Q: The target is a SnoaL-like domain-containing protein, possibly just one domain of it: MHNPSNEAQVRSLIDNWQQAVMDRDIQRIVSYYADDITSFDAVGALQFKGKAAYREHWEACMQVCPGPGIFEFHQLQVLADEELAFAHWLAHCGGTDAEGVTKACWMRVSAAYQRRAGQWLVVHEHWSAPFDMLTGTTQFDLQP

The starting design is a 64-residue minibinder: MLEPMSLEEFLERVREALAGFKGDPDDPFDAFTIAYEVIIAARRYGIDPSDYPEILRFFKEALR

Co-folded model of the target and the binder:
Amino acid sequence: MHNPSNEAQVRSLIDNWQQAVMDRDIQRIVSYYADDITSFDAVGALQFKGKAAYREHWEACMQVCPGPGIFEFHQLQVLADEELAFAHWLAHCGGTDAEGVTKACWMRVSAAYQRRAGQWLVVHEHWSAPFDMLTGTTQFDLQP
Amino acid sequence: MLEPMSLEEFLERVREALAGFKGDPDDPFDAFTIAYEVIIAARRYGIDPSDYPEILRFFKEALR
Repeated sequence: MHNPSNEAQVRSLIDNWQQAVMDRDIQRIVSYYADDITSFDAVGALQFKGKAAYREHWEACMQVCPGPGIFEFHQLQVLADEELAFAHWLAHCGGTDAEGVTKACWMRVSAAYQRRAGQWLVVHEHWSAPFDMLTGTTQFDLQP
Repeated sequence: MLEPMSLEEFLERVREALAGFKGDPDDPFDAFTIAYEVIIAARRYGIDPSDYPEILRFFKEALR
């Protein structure tokens, strides 16, 4: 009998969610989110409160970059107990514009998960890149 | 949703808004953020999604 650990279950959620993003499947992407998710993305509004607002954000991002995406994770760490989990990683993320030009950058991601009715759901995401204090600009060219 | 707007009227308003753009057009973050805001506006004004590629091409030309 196989009974994966809580960490393994959260890693599987993250892998499946990553594939949903690569497939550009908005319905599947948001199916991993709690209805009351709060997200701090690197672009757009200061925060996205609730699954509906965050779905609209995903839709707009996909419409800006209609071509193939890059969505690769590095240094994924997961801490999980029975009810709560926390993960952080570096994401190489990018998109391809309508003229076929692809651009990508590295961002830091932190995420929180909660088990609800036997299912792990994302309750919070935080995406960022550091900014340069002297210029006030975001440093999208940094590498792991 | 705001009152629907024709594509031609929407593009003119985008051109006017971009005249004051002060970001770095070579910075992927600045370029993406402005394109995102343009698409969000297009959705709110009821622009048909089949027109979004033209909007994005127009936007890219305007940032050049």

How does it sit on the target?

A: It has no reliable predicted placement. All structures and binding effects here are inferred by computation, not observed in experiments. Each candidate is built from and compared with the template, the best design so far.

Q: What does A35->Y do in the binder's second helix?

A: With the template unplaced, A35 has no known partners. The candidate is a poorer predicted binder. It also lacks a dependable pose, so contacts cannot explain the decline.

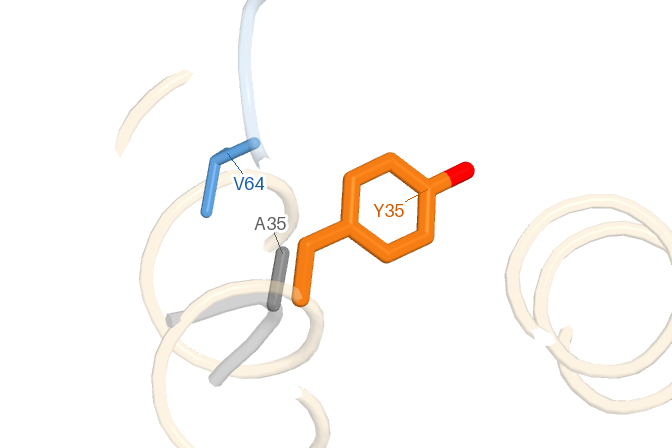
A35->Y is shown near target V64, with the old side chain gray, the new one orange and target residues blue. Throughout, dashed lines are the polar contacts of just the one model drawn; some don't hold up in repeat predictions, and the text doesn't count them.

Q: And F32->M, on the same helix?

A: F32 has no assignable contacts either. Predicted binding is poorer. A flexible chain replaces the aromatic ring, and the placement stays uncertain.

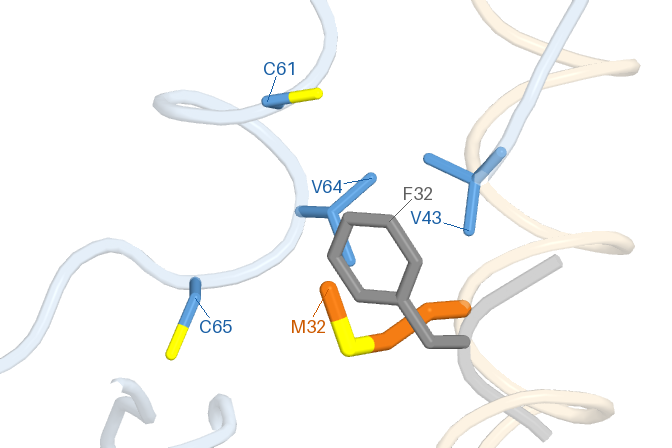
F32->M is shown with target V43, C61, V64 and C65.

Q: What about F32->Y/Y52->T?

A: These sit in the second and third helices, both without known partners. The pair makes a poorer predicted binder. No clear pose emerges, and neither swap can be blamed individually.

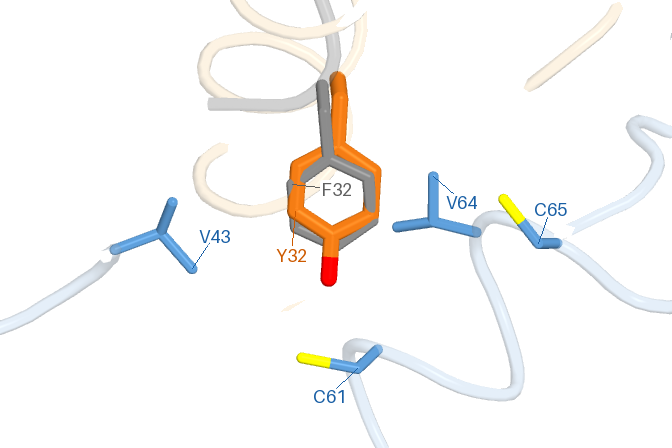
F32->Y is shown with target V43, C61, V64 and C65.

Q: How does R43->Y fare?

A: What R43 touches from the second helix is unclear at this point. This is a poorer predicted binder too. It loses a positive charge, but has no trustworthy pose to show whether that matters.

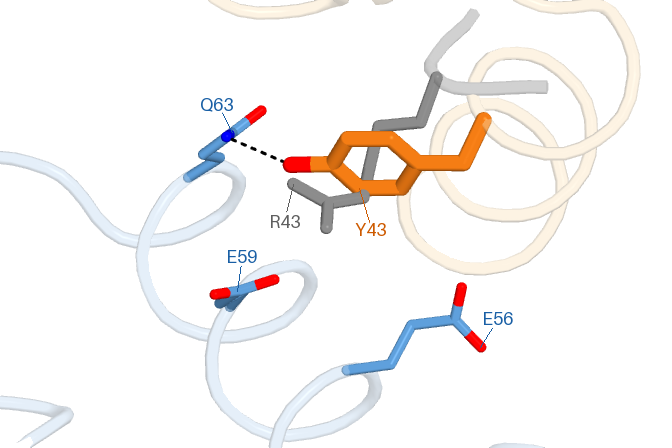
R43->Y is shown with target E56, E59 and Q63.

Q: What happens with Y52->V/K60->Y?

A: Both lie in the third helix, with no established contacts. The candidate is a better predicted binder and becomes the template. It takes a definite pose, with V52 against target Q63 and Y60 against target E99. The compact valine or the broad tyrosine ring may fit better, but their contributions cannot be separated.

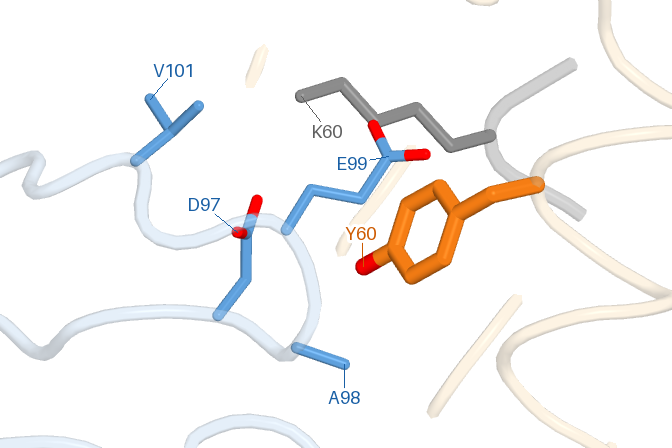
K60->Y is shown with target D97, A98, E99 and V101.

Q: What does Y36->Q do?

A: Y36, in the second helix, rests against target G44, H57, A60 and C61 and hydrogen-bonds to H57. Predicted binding is far poorer. The pose becomes uncertain, suggesting that glutamine, though able to hydrogen-bond, cannot stand in for the ring.

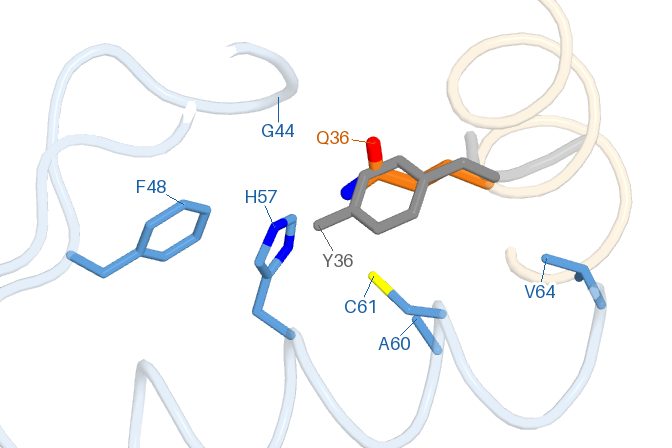
Y36->Q is shown with target G44, H57, A60 and C61.

Q: And Y36->D?

A: This replaces the same tyrosine, with its hydrogen bond to target H57. The result is a far poorer predicted binder. It has no reliable placement, and short, charged aspartate probably suits this largely nonpolar patch badly.

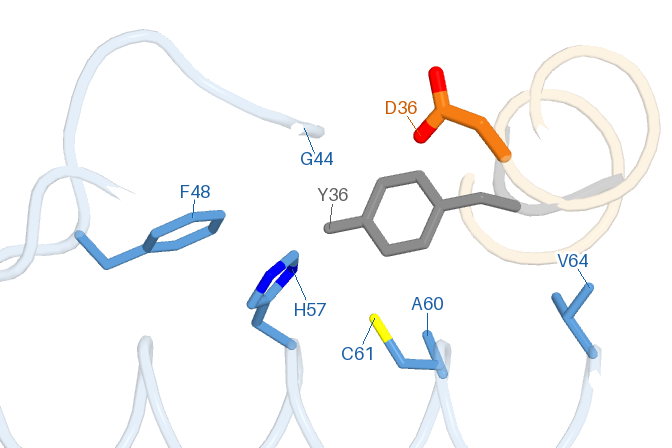
Y36->D is laid onto the earlier design's pose, near target G44, H57, A60 and C61.

Q: What about A31->V?

A: A31 is in the second helix and makes no consistent target contact. The candidate is a far better predicted binder and is the new template. V31 makes no lasting contact either, but binder F29 and F32 now reach target K103, and binder R43 gains a salt bridge to target E56. Binder L56 loses its contact with target A98. The larger side chain may act indirectly, adjusting how the helix sits.

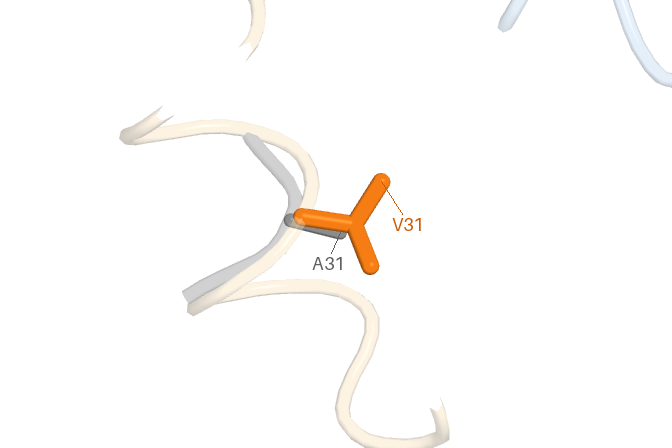
A31->V is shown with no target residue close enough to draw.

Q: How does I40->R fare?

A: I40, on the second helix, lies against target E56 and A60. Predicted binding is much poorer. The arginine only grazes target F48 and A60, while binder R43 loses its packing and salt bridge with target E56. A long, charged chain seems to disrupt a snug fit, despite the acid nearby.

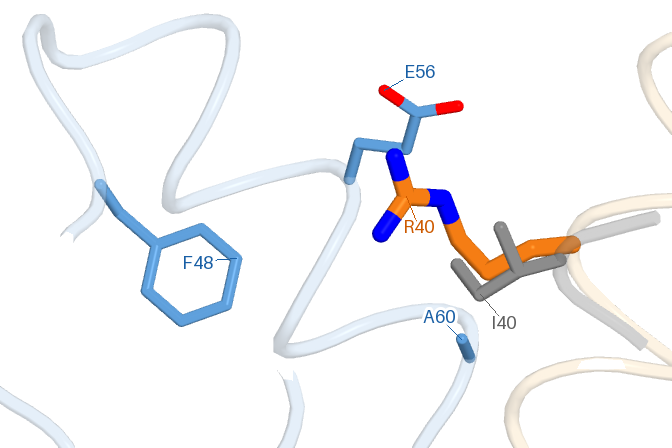
I40->R is shown with target F48, E56 and A60.

Q: And F29->L?

A: F29, early in the second helix, contacts target K103, C105 and F140. The swap gives a far poorer predicted binder. Leucine keeps only F140, and binder F32 loses target K103 too. The ring's reach probably matters beyond simple hydrophobicity.

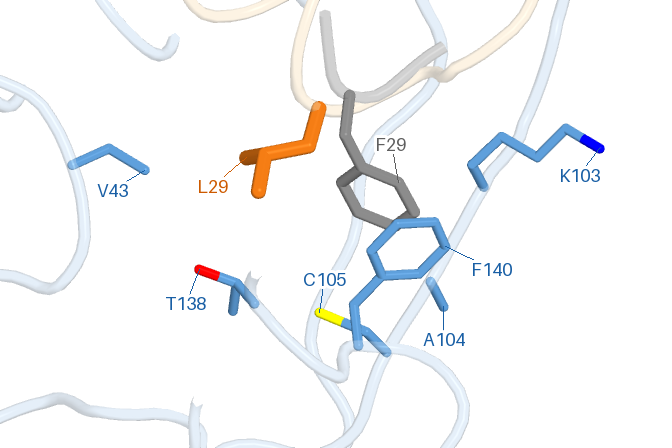
F29->L is shown with target K103, C105 and F140.

Q: What happens with Y36->L?

A: The tyrosine touches target G44, H57, A60 and C61. With leucine, predicted binding is far poorer. L36 meets target V43, A60, C61 and V64, without the hydrogen bond. Binder F32, I40 and R43 also lose packing against target C61, A60 and E56, respectively. Taken with glutamine and aspartate, this suggests that the site favors a ring and a hydrogen-bonding tip together.

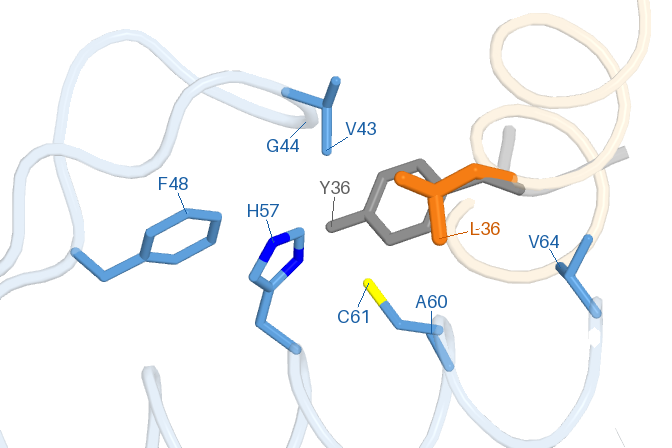
Y36->L is shown with target V43, H57, A60, C61 and V64.

Q: What does R43->L/R64->A do?

A: Binder R43 lies against target E56 and forms salt bridges with it and E59. R64, at the binder's tail, pairs with target E99. This candidate is a much poorer predicted binder. It cannot be placed reliably, plausibly because those charge pairs are gone, though neither swap is isolated.

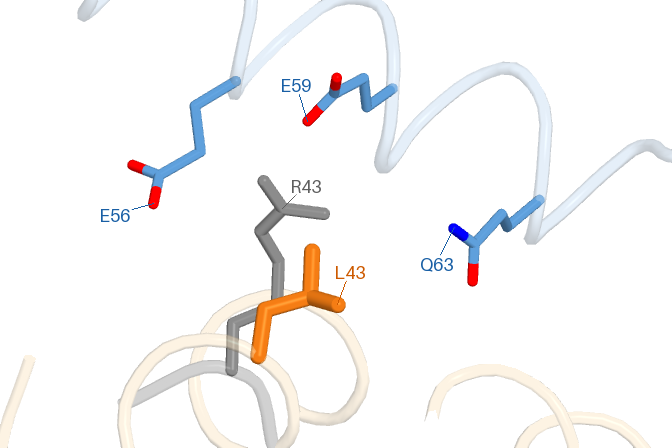
R43->L is shown with target E56, E59 and Q63.

Q: And F29->H/R43->W?

A: Binder F29 touches target K103, C105 and F140, while binder R43 pairs with target E56 and E59. Predicted binding is far poorer. No clear pose remains. The more polar ring at 29, the lost charge at 43, or both could be responsible.

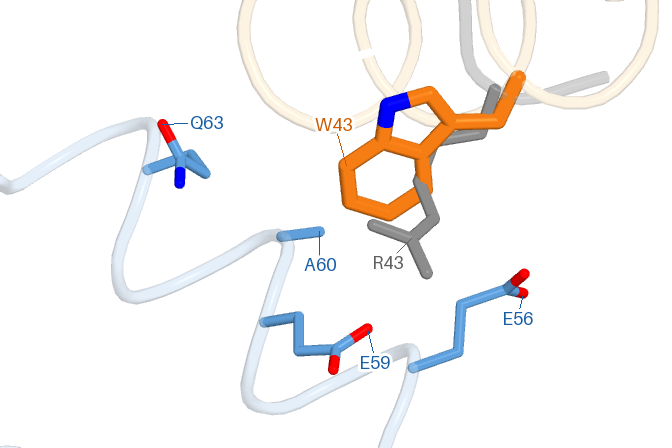
R43->W is shown with target E56, E59, A60 and Q63.

Q: What about P28->E?

A: P28, at the beginning of the second helix, leans on target K103. The candidate is a far poorer predicted binder. Glutamate keeps that contact and adds a salt bridge to K103, but binder F29 and F32 both lose that lysine, and binder R43 loses its bridge to target E56. The new charge pair may draw the lysine away from the rings, costing more than it gains.

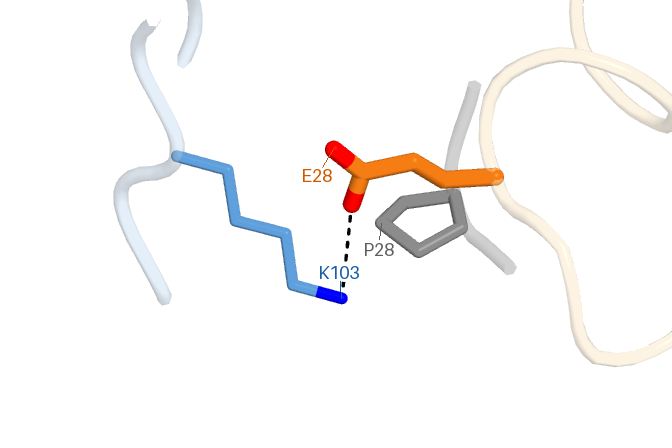
P28->E is shown with target K103.

Q: How does Y36->W/L56->Y fare?

A: Binder Y36 fills its patch beside target H57, while L56, in the binder's third helix, just brushes target Q63 and V64. Together the swaps make a much poorer predicted binder. The placement turns uncertain. Both add bulk and could crowd the interface, but the blame cannot be divided.

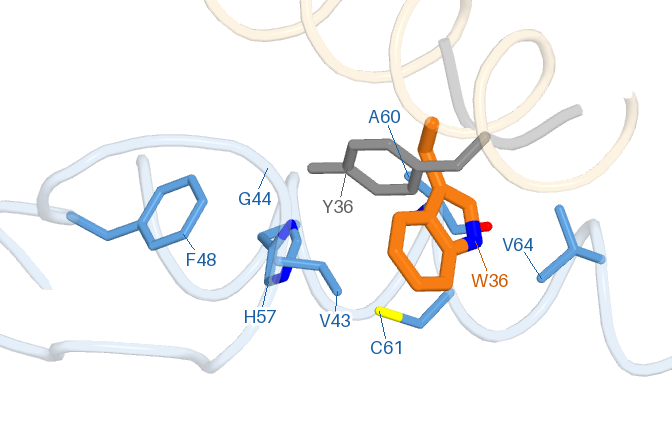
Y36->W is shown with target G44, H57, A60 and C61.

Q: And P53->V?

A: P53, in the third helix, has no regular partner on the target. Predicted binding is far poorer. There is no dependable pose, and direct contacts do not explain why. Proline's rigidity may help shape the binder here.

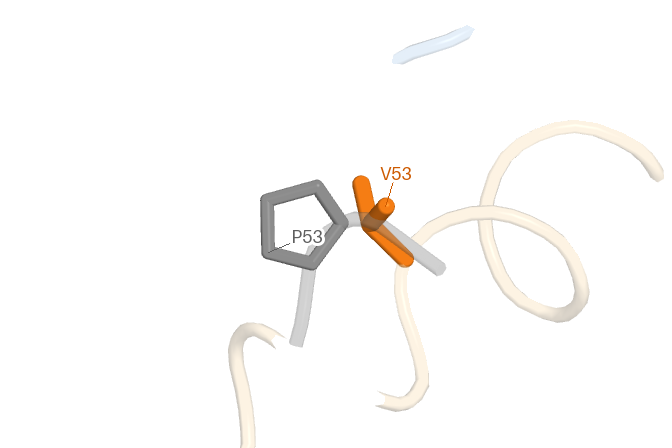
P53->V is laid onto the earlier design's pose, with no target residue close enough to draw.

Q: What does I39->V do?

A: I39, in the second helix, contacts target A60 and Q63. The candidate is a better predicted binder and becomes the template. Valine keeps both contacts and adds target V64, perhaps because the smaller side chain lets the helices settle closer.

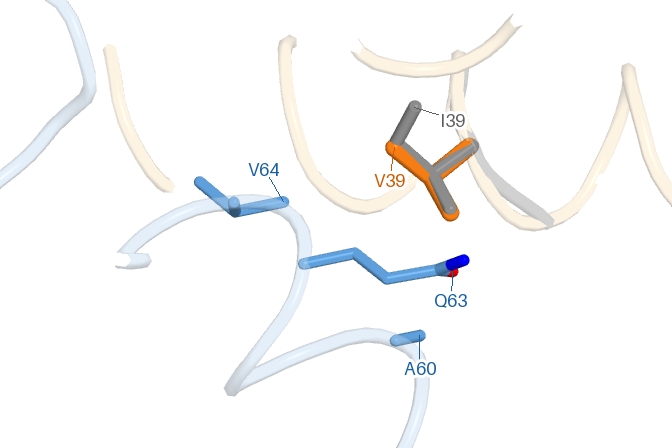
I39->V is shown with target A60, Q63 and V64.

Q: Which design comes out best overall?

A: The one carrying A31->V/I39->V/Y52->V/K60->Y, a far better predicted binder than the start, with a confidently modelled interface: MLEPMSLEEFLERVREALAGFKGDPDDPFDVFTIAYEVVIAARRYGIDPSDVPEILRFFYEALR

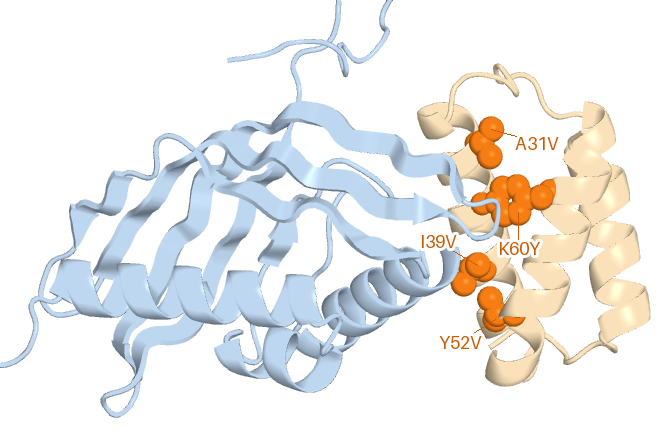
The whole final complex is shown with the target pale blue, the binder pale orange and side chains that differ from the start as orange spheres.

Q: What does this target want from a binder?

A: The predictions favor an interface carried by the binder's second helix, with three aromatic rings. F29 meets target K103, C105 and F140; F32 covers target V43, C61, V64, C65 and K103; and Y36 combines packing with a hydrogen bond to target H57. Beside them, the aliphatic A35, V39 and I40 fit the target helix around A60 and V64.

Positive charges are favored at the edges, where binder R43, R44 and R64 pair with target E59, E56 and E99, respectively, in the final model. The third helix adds V52 against target Q63 and Y60 against target D97 and E99. Valine at binder position 31 and proline at 53 are preferred even without direct contacts.

The predictions argue against replacing the three rings, stripping the arginines at 43 and 64, or putting a bulky ring at 35. They also disfavor glutamate at 28 and arginine at 40, where an opposite charge on the target does not appear to make up for lost packing.